Shaping a nanobody against a polyisoprenoid-binding protein

The target is a polyisoprenoid-binding protein from Gammaproteobacteria, possibly a single domain of it.

Target sequence: MNKRITSLIGAALLSTSALAAPTTYSVDPSHTFAVASWSHFGFSTPTAVFAGAEGTVTYDSDKPADSKIDISVSIDTVDSFVEKLNEEFVSSDWFDAAKYPKATFVSSKVVPHGDNKFSVTGDLTIKGTTKSVTMDATLNGMGEHPMTGKQAIGFDATTVIKRSDFGIDQYVPHVGDEITLRLTTEAQAK

The binder is a 122-residue nanobody, numbered sequentially along its chain.

Starting sequence: QVQLAESGGGLVQAGGSLRLSCAASGRTDGILTMGWFRQAPGKERDFVAGIIVAVGETYYADSVKGRFTITRDNYKNTLYLQMDSLKPEDTAVYYCKGKFRLQGSSKYTPVWGQGTLVTVSS

Predicted structure:
């Protein structure tokens, strides 16, 4: 035990370097996605996914309300499983991805609710228009990433927006104005 | 880079079953979506079934709901389409498609397989 204590440093522990709170994590674009769904004439619920994520999560485990989120996704990654619709989405009549290549969210207020749940209010910018939205978020986990050894964090979030608020109002109301957004992210400390 | 190879097509009688496979090969930094599409003679290529790989959610065209099942084997890097209760109108060339993040890139690239023919006789 005494010899193990002197060399324990290599075994335990969790002898990870403790990161100071708050800790800033960079999003992993391979595990960060936004999924949108909407009504089509009231008959079906089409879905599209966005990727190409960039940004940071700053999580303060001592004061979760001081946490910050700054994340974007690339519009040109969209996949709706319908190739003509993917082309329409990136066109100037819809998202105009050539001019507005990213959708971004920057938090302004984080309210913890216990049980790893949060209300996250922030500025959502789509097609050059910024609106304040509140997302319902869940912290899924924190800890050492099994593949990289870096500290990692994971969240899911959901919200409902109106696409007409962002100037994407083609065929409203027959193609639904309300968009259900579901977000998932993994991020790792630097 | 990434290549997709379909197999499992063939001739089957109406009411029968087939299982299509799509083997993905090559290196990738991530997979956004994978799916099955079909093209009947004289028609455009239509969506059949898809999966958003990152979240594991599946989606089906109305014409195949309840009859077809899409699944993915992460260990074999293979996408499957189980087709049950087949009808003559299911006759088509079935294509596998995926959007893959190439190594060192932030962009996702669509990749199509060459297709496998399914013929359903009455």

The site spans target strands (Phe33, Val35, Thr47, Val49, Arg182), loops (Pro29, Ser30, Ala51, Asp79, Phe81) and helical residues (Thr77, Lys84). All structures and outcomes here come from computation, not measurement. Each round makes a substitution in the baseline, the best design so far.

Problem: The binder's Lys99, in CDR3, hydrogen-bonds to the backbone of target Val78 and rests against Asp79. What does K99Y do?

Solution: It ranks far lower, and no reliable complex emerges. A flexible, positive side chain probably suits this acidic spot better than a bulky ring.

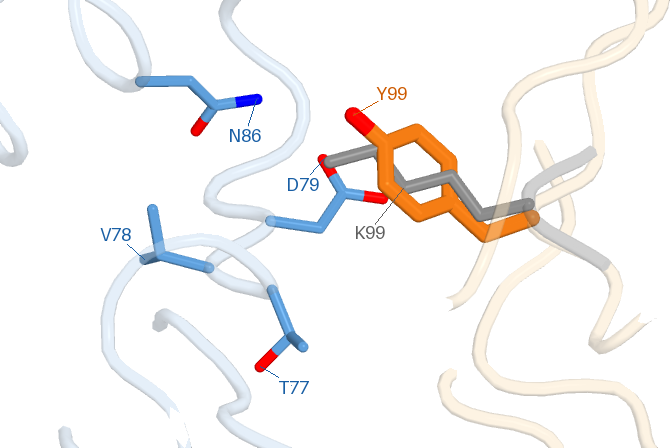
K99Y, with the old side chain gray, the new one orange, and target Thr77, Val78, Asp79 and Asn86 blue. The close-ups each come from a single predicted structure, whose polar contacts are dashed; the text counts only contacts that most of the models share.

Problem: Tyr108, also in CDR3, lies against target Ala51. How does Y108H fare?

Solution: The calculation strongly disfavors it and cannot place the binder confidently. The smaller, more polar ring may cover this patch poorly.

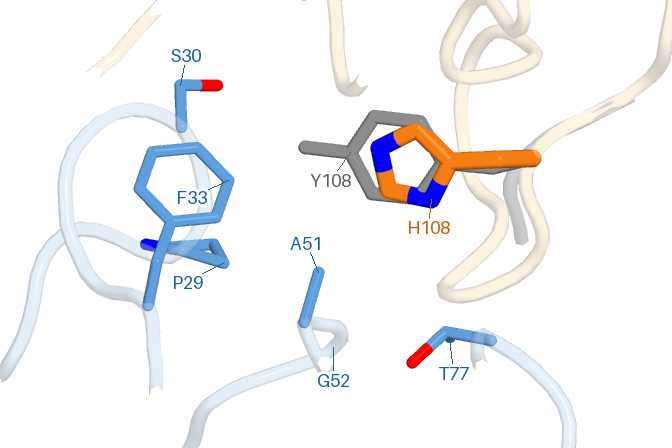
Y108H near target Pro29, Ser30, Phe33 and Ala51.

Problem: Ala54 in CDR2 packs against target Phe33. What follows from A54S?

Solution: The design ranks worse. Serine keeps the contact, but its hydroxyl may be a poor match for a nonpolar ring.

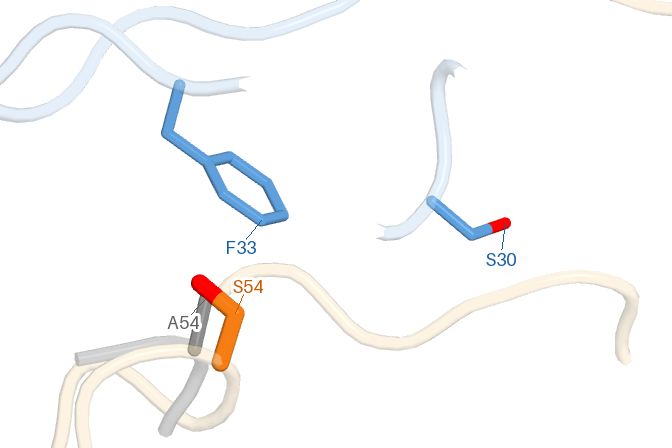
A54S with target Ser30 and Phe33.

Problem: Neighboring Val55 only grazes target Thr184. Does V55T matter?

Solution: It brings a predicted loss. Thr55 has no stable partner, although binder Tyr59 gains a hydrogen bond to target Thr47, and binder Tyr108 another to the target's Pro29 backbone. These contacts do not explain the loss.

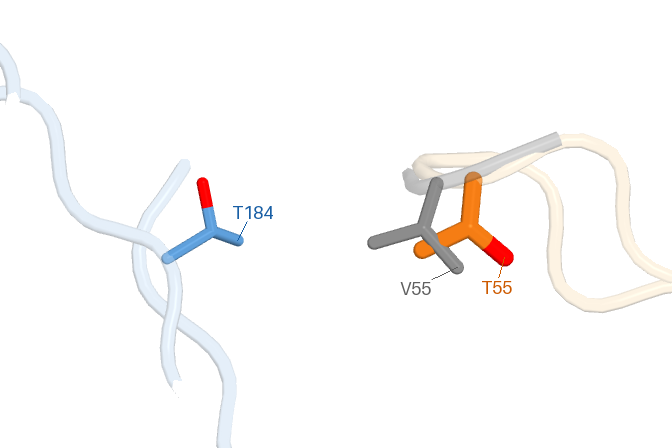
V55T with target Thr184.

Problem: Leu32 in CDR1 sits against target Phe33 and Val49. What happens with L32K?

Solution: It ranks far worse, with no dependable binding arrangement. Burying a charge against these nonpolar residues is probably costly.

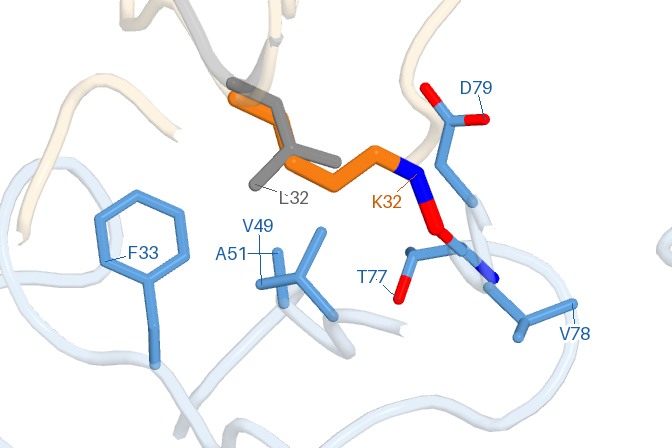
L32K near target Phe33, Val49, Ala51 and Thr77.

Problem: Arg101 in CDR3 hydrogen-bonds to target Ser30. How does R101I compare?

Solution: It ranks lower. Isoleucine packs against Ser30 without that bond, while binder Tyr59 gains one to target Thr47. Isoleucine branches close to the backbone, which may fit awkwardly here.

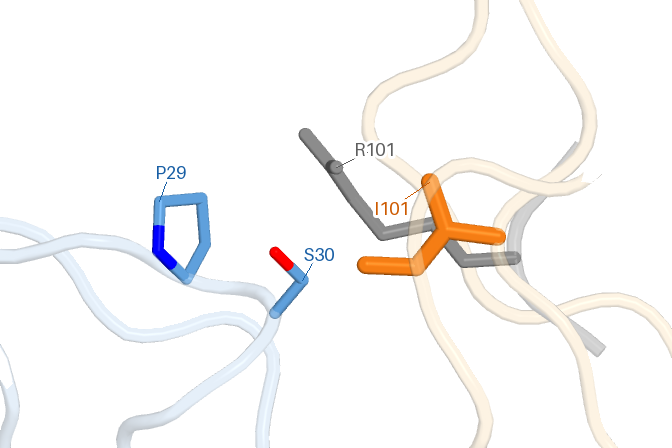
R101I with target Pro29 and Ser30.

Problem: Glu57 in CDR2 forms a salt bridge with target Arg182. What is the effect of E57Q?

Solution: The calculation disfavors it. Gln57 hardly reaches Arg182. Glutamine has nearly the same shape as glutamate, so the missing charge is the likely cause.

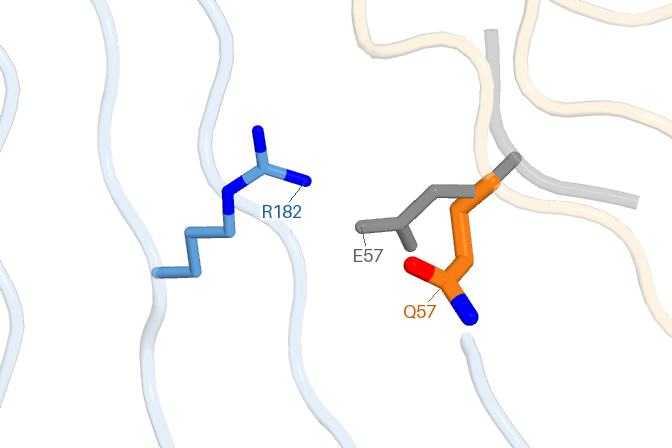
E57Q with target Arg182.

Problem: The binder's Tyr108 still rests on target Ala51. Where does Y108E rank?

Solution: Far below the baseline. Glutamate merely brushes target Ala51, Gly52 and Thr77, apparently a poor replacement for a broad aromatic face.

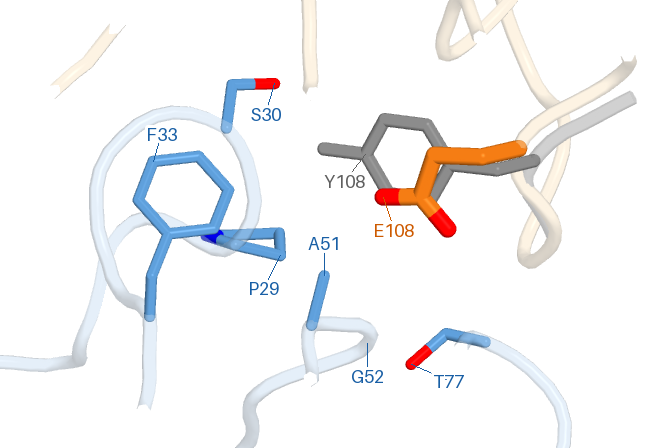
Y108E near target Ala51, Gly52 and Thr77.

Problem: Back at the binder's Leu32, which contacts target Phe33 and Val49, what does L32Q do?

Solution: It ranks higher and becomes the baseline. Gln32 keeps both neighbors, adds target Ala51, and hydrogen-bonds to the backbone of target Val49 and Thr77. Elsewhere, binder Lys99 bonds to the Thr77 backbone, while binder Tyr108 bonds to the target's Pro29 backbone and packs against Phe33. A neutral amide can probably satisfy backbone groups that leucine cannot, without the cost of lysine's charge.

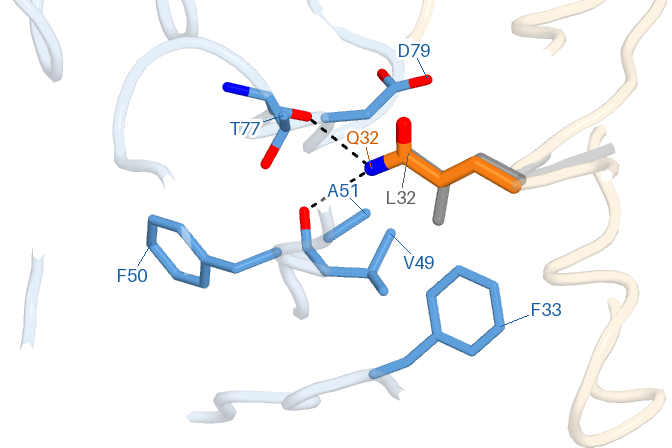
L32Q among target Phe33, Val49, Ala51 and Thr77.

Problem: In this baseline, binder Arg101 lies against target Pro29 and hydrogen-bonds to Ser30. What comes of R101L?

Solution: A predicted gain, and the substitution is kept. Leucine packs against both residues, so the hydrogen bond appears dispensable. Its branch lies farther from the backbone than isoleucine's and may fit better, though isoleucine was tried before Gln32 was present.

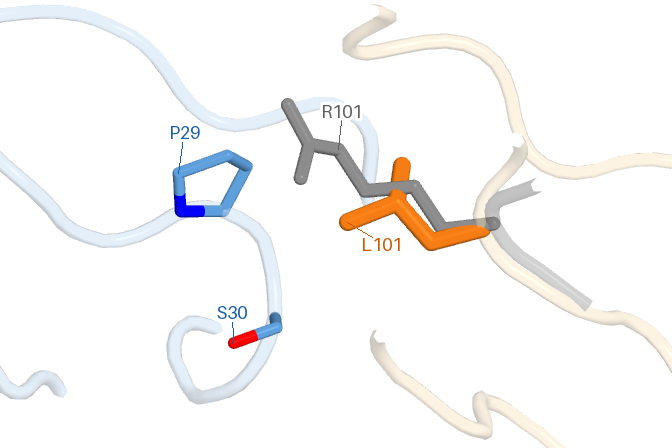
R101L with target Pro29 and Ser30.

Problem: Binder Tyr108 now contacts target Phe33 and Ala51 and bonds to the Pro29 backbone. How does Y108W fare?

Solution: The calculation favors it, and it joins the baseline. Tryptophan spreads across target Ser30, Phe33, Ala51 and Thr77. The hydrogen bond disappears, and binder Leu101 loses touch with Pro29, but wider coverage seems to outweigh both. That reading also fits the losses with smaller histidine and glutamate.

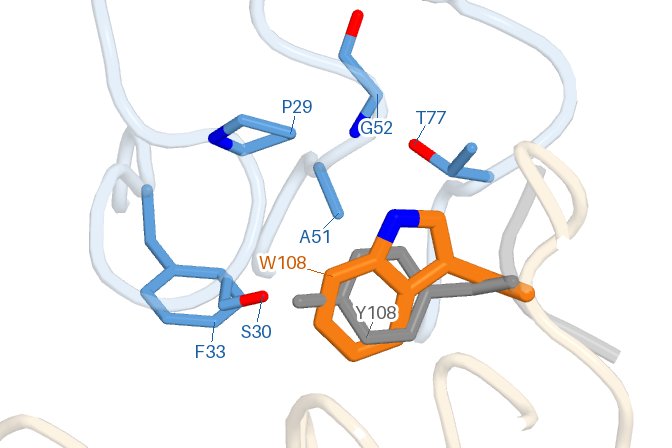
Y108W near target Ser30, Phe33, Ala51 and Thr77.

Problem: The binder's Leu101 rests against target Ser30. What does L101T change?

Solution: The design ranks worse. Threonine scarcely meets Ser30. It is short and, like isoleucine, branches near the backbone, so it may lack the right reach and shape.

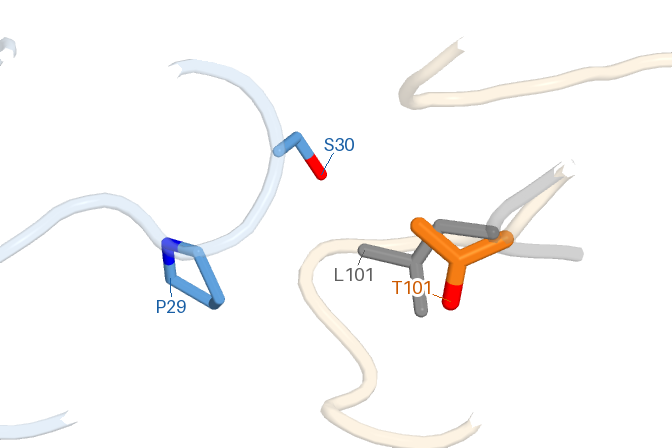
L101T with target Pro29 and Ser30.

Problem: Ile51 in CDR2 makes only glancing contact with target Phe81. What about I51L?

Solution: The ranking is essentially unchanged, and the baseline stays. Leucine is equally peripheral, so this nonpolar swap probably alters little.

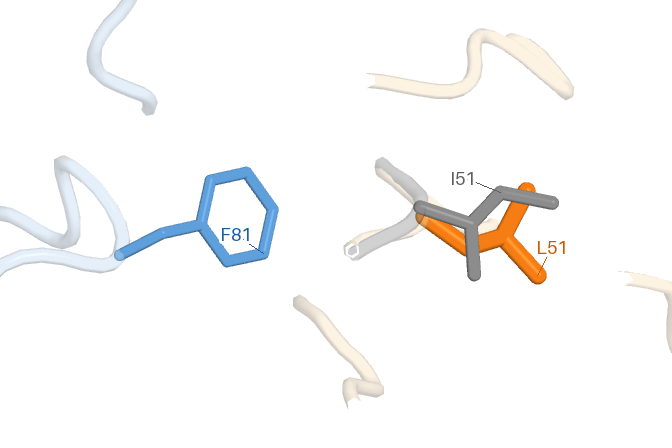
I51L with target Phe81.

Problem: Binder Glu57 still pairs with target Arg182. How does E57Q fare in the current baseline?

Solution: Again it is a predicted loss. Gln57 only skims target Val35. Binder Val55 now packs against Arg182, but apparently cannot make up for the salt bridge.

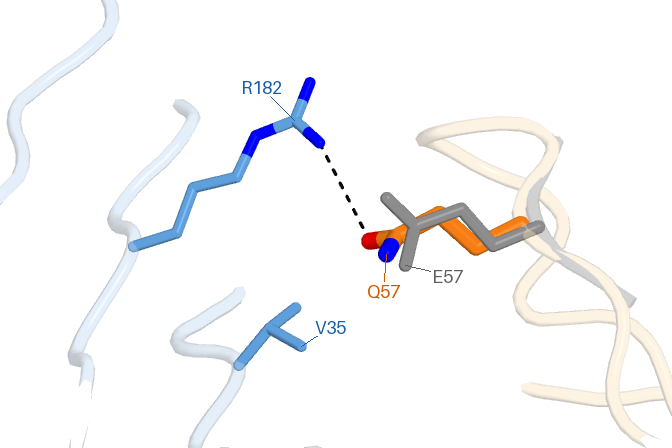
E57Q with target Val35 and Arg182.

Problem: Ile31 in CDR1 lightly brushes target Phe33. What results from I31V?

Solution: It ranks about level and is not adopted. Valine makes the same faint contact, suggesting that the removed carbon contributes little.

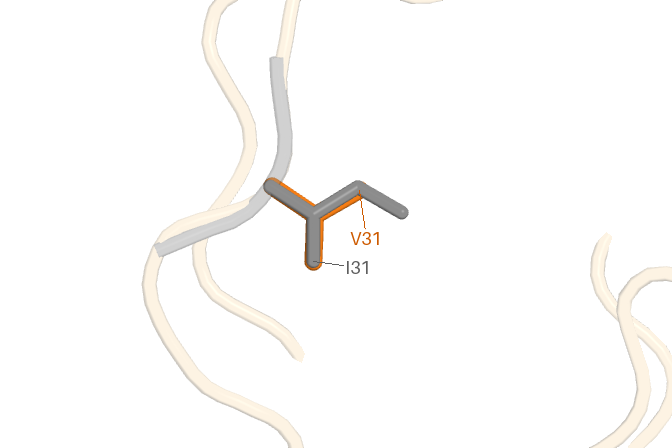
I31V, with no target residue near enough to be drawn.

The best design overall carries L32Q, R101L and Y108W. It ranks far higher than the start, and its interface is predicted with confidence.

Final sequence: QVQLAESGGGLVQAGGSLRLSCAASGRTDGIQTMGWFRQAPGKERDFVAGIIVAVGETYYADSVKGRFTITRDNYKNTLYLQMDSLKPEDTAVYYCKGKFLLQGSSKWTPVWGQGTLVTVSS

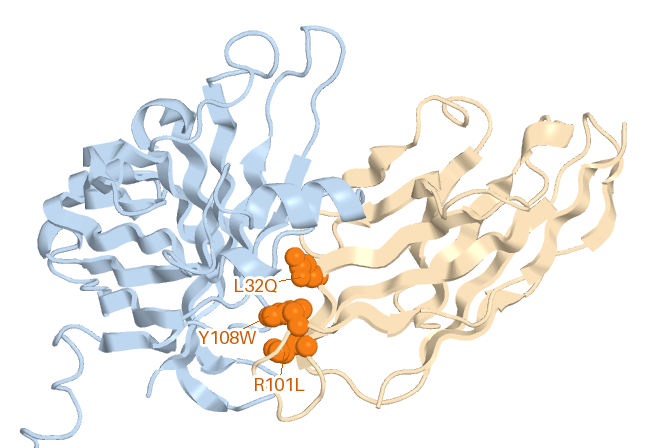
The final complex, with the target pale blue, the binder pale orange, and the changed side chains as orange spheres.

Around target Phe33, Val49 and Ala51, the predictions favor close packing without charge. They prefer a neutral amide at binder position 32 that reaches the target backbone, a large aromatic at 108, and alanine over serine at 54. Beside target Ser30, they favor leucine at binder position 101. The binder's charges are best kept where they have partners: Glu57 with target Arg182, and Lys99 beside target Asp79.

The final model also surrounds target Phe81 with binder Thr33, Phe47, Ile52 and Tyr59, pairs binder Glu44 with target Lys84, and bonds the backbone of binder Asp29 to target Ser30. No round tests those binder positions.

The predictions advise against lysine at binder position 32, serine at 54, threonine at 55, glutamine at 57, tyrosine at 99, isoleucine or threonine at 101, and histidine or glutamate at 108. The conservative swaps at 31 and 51 make little computed difference.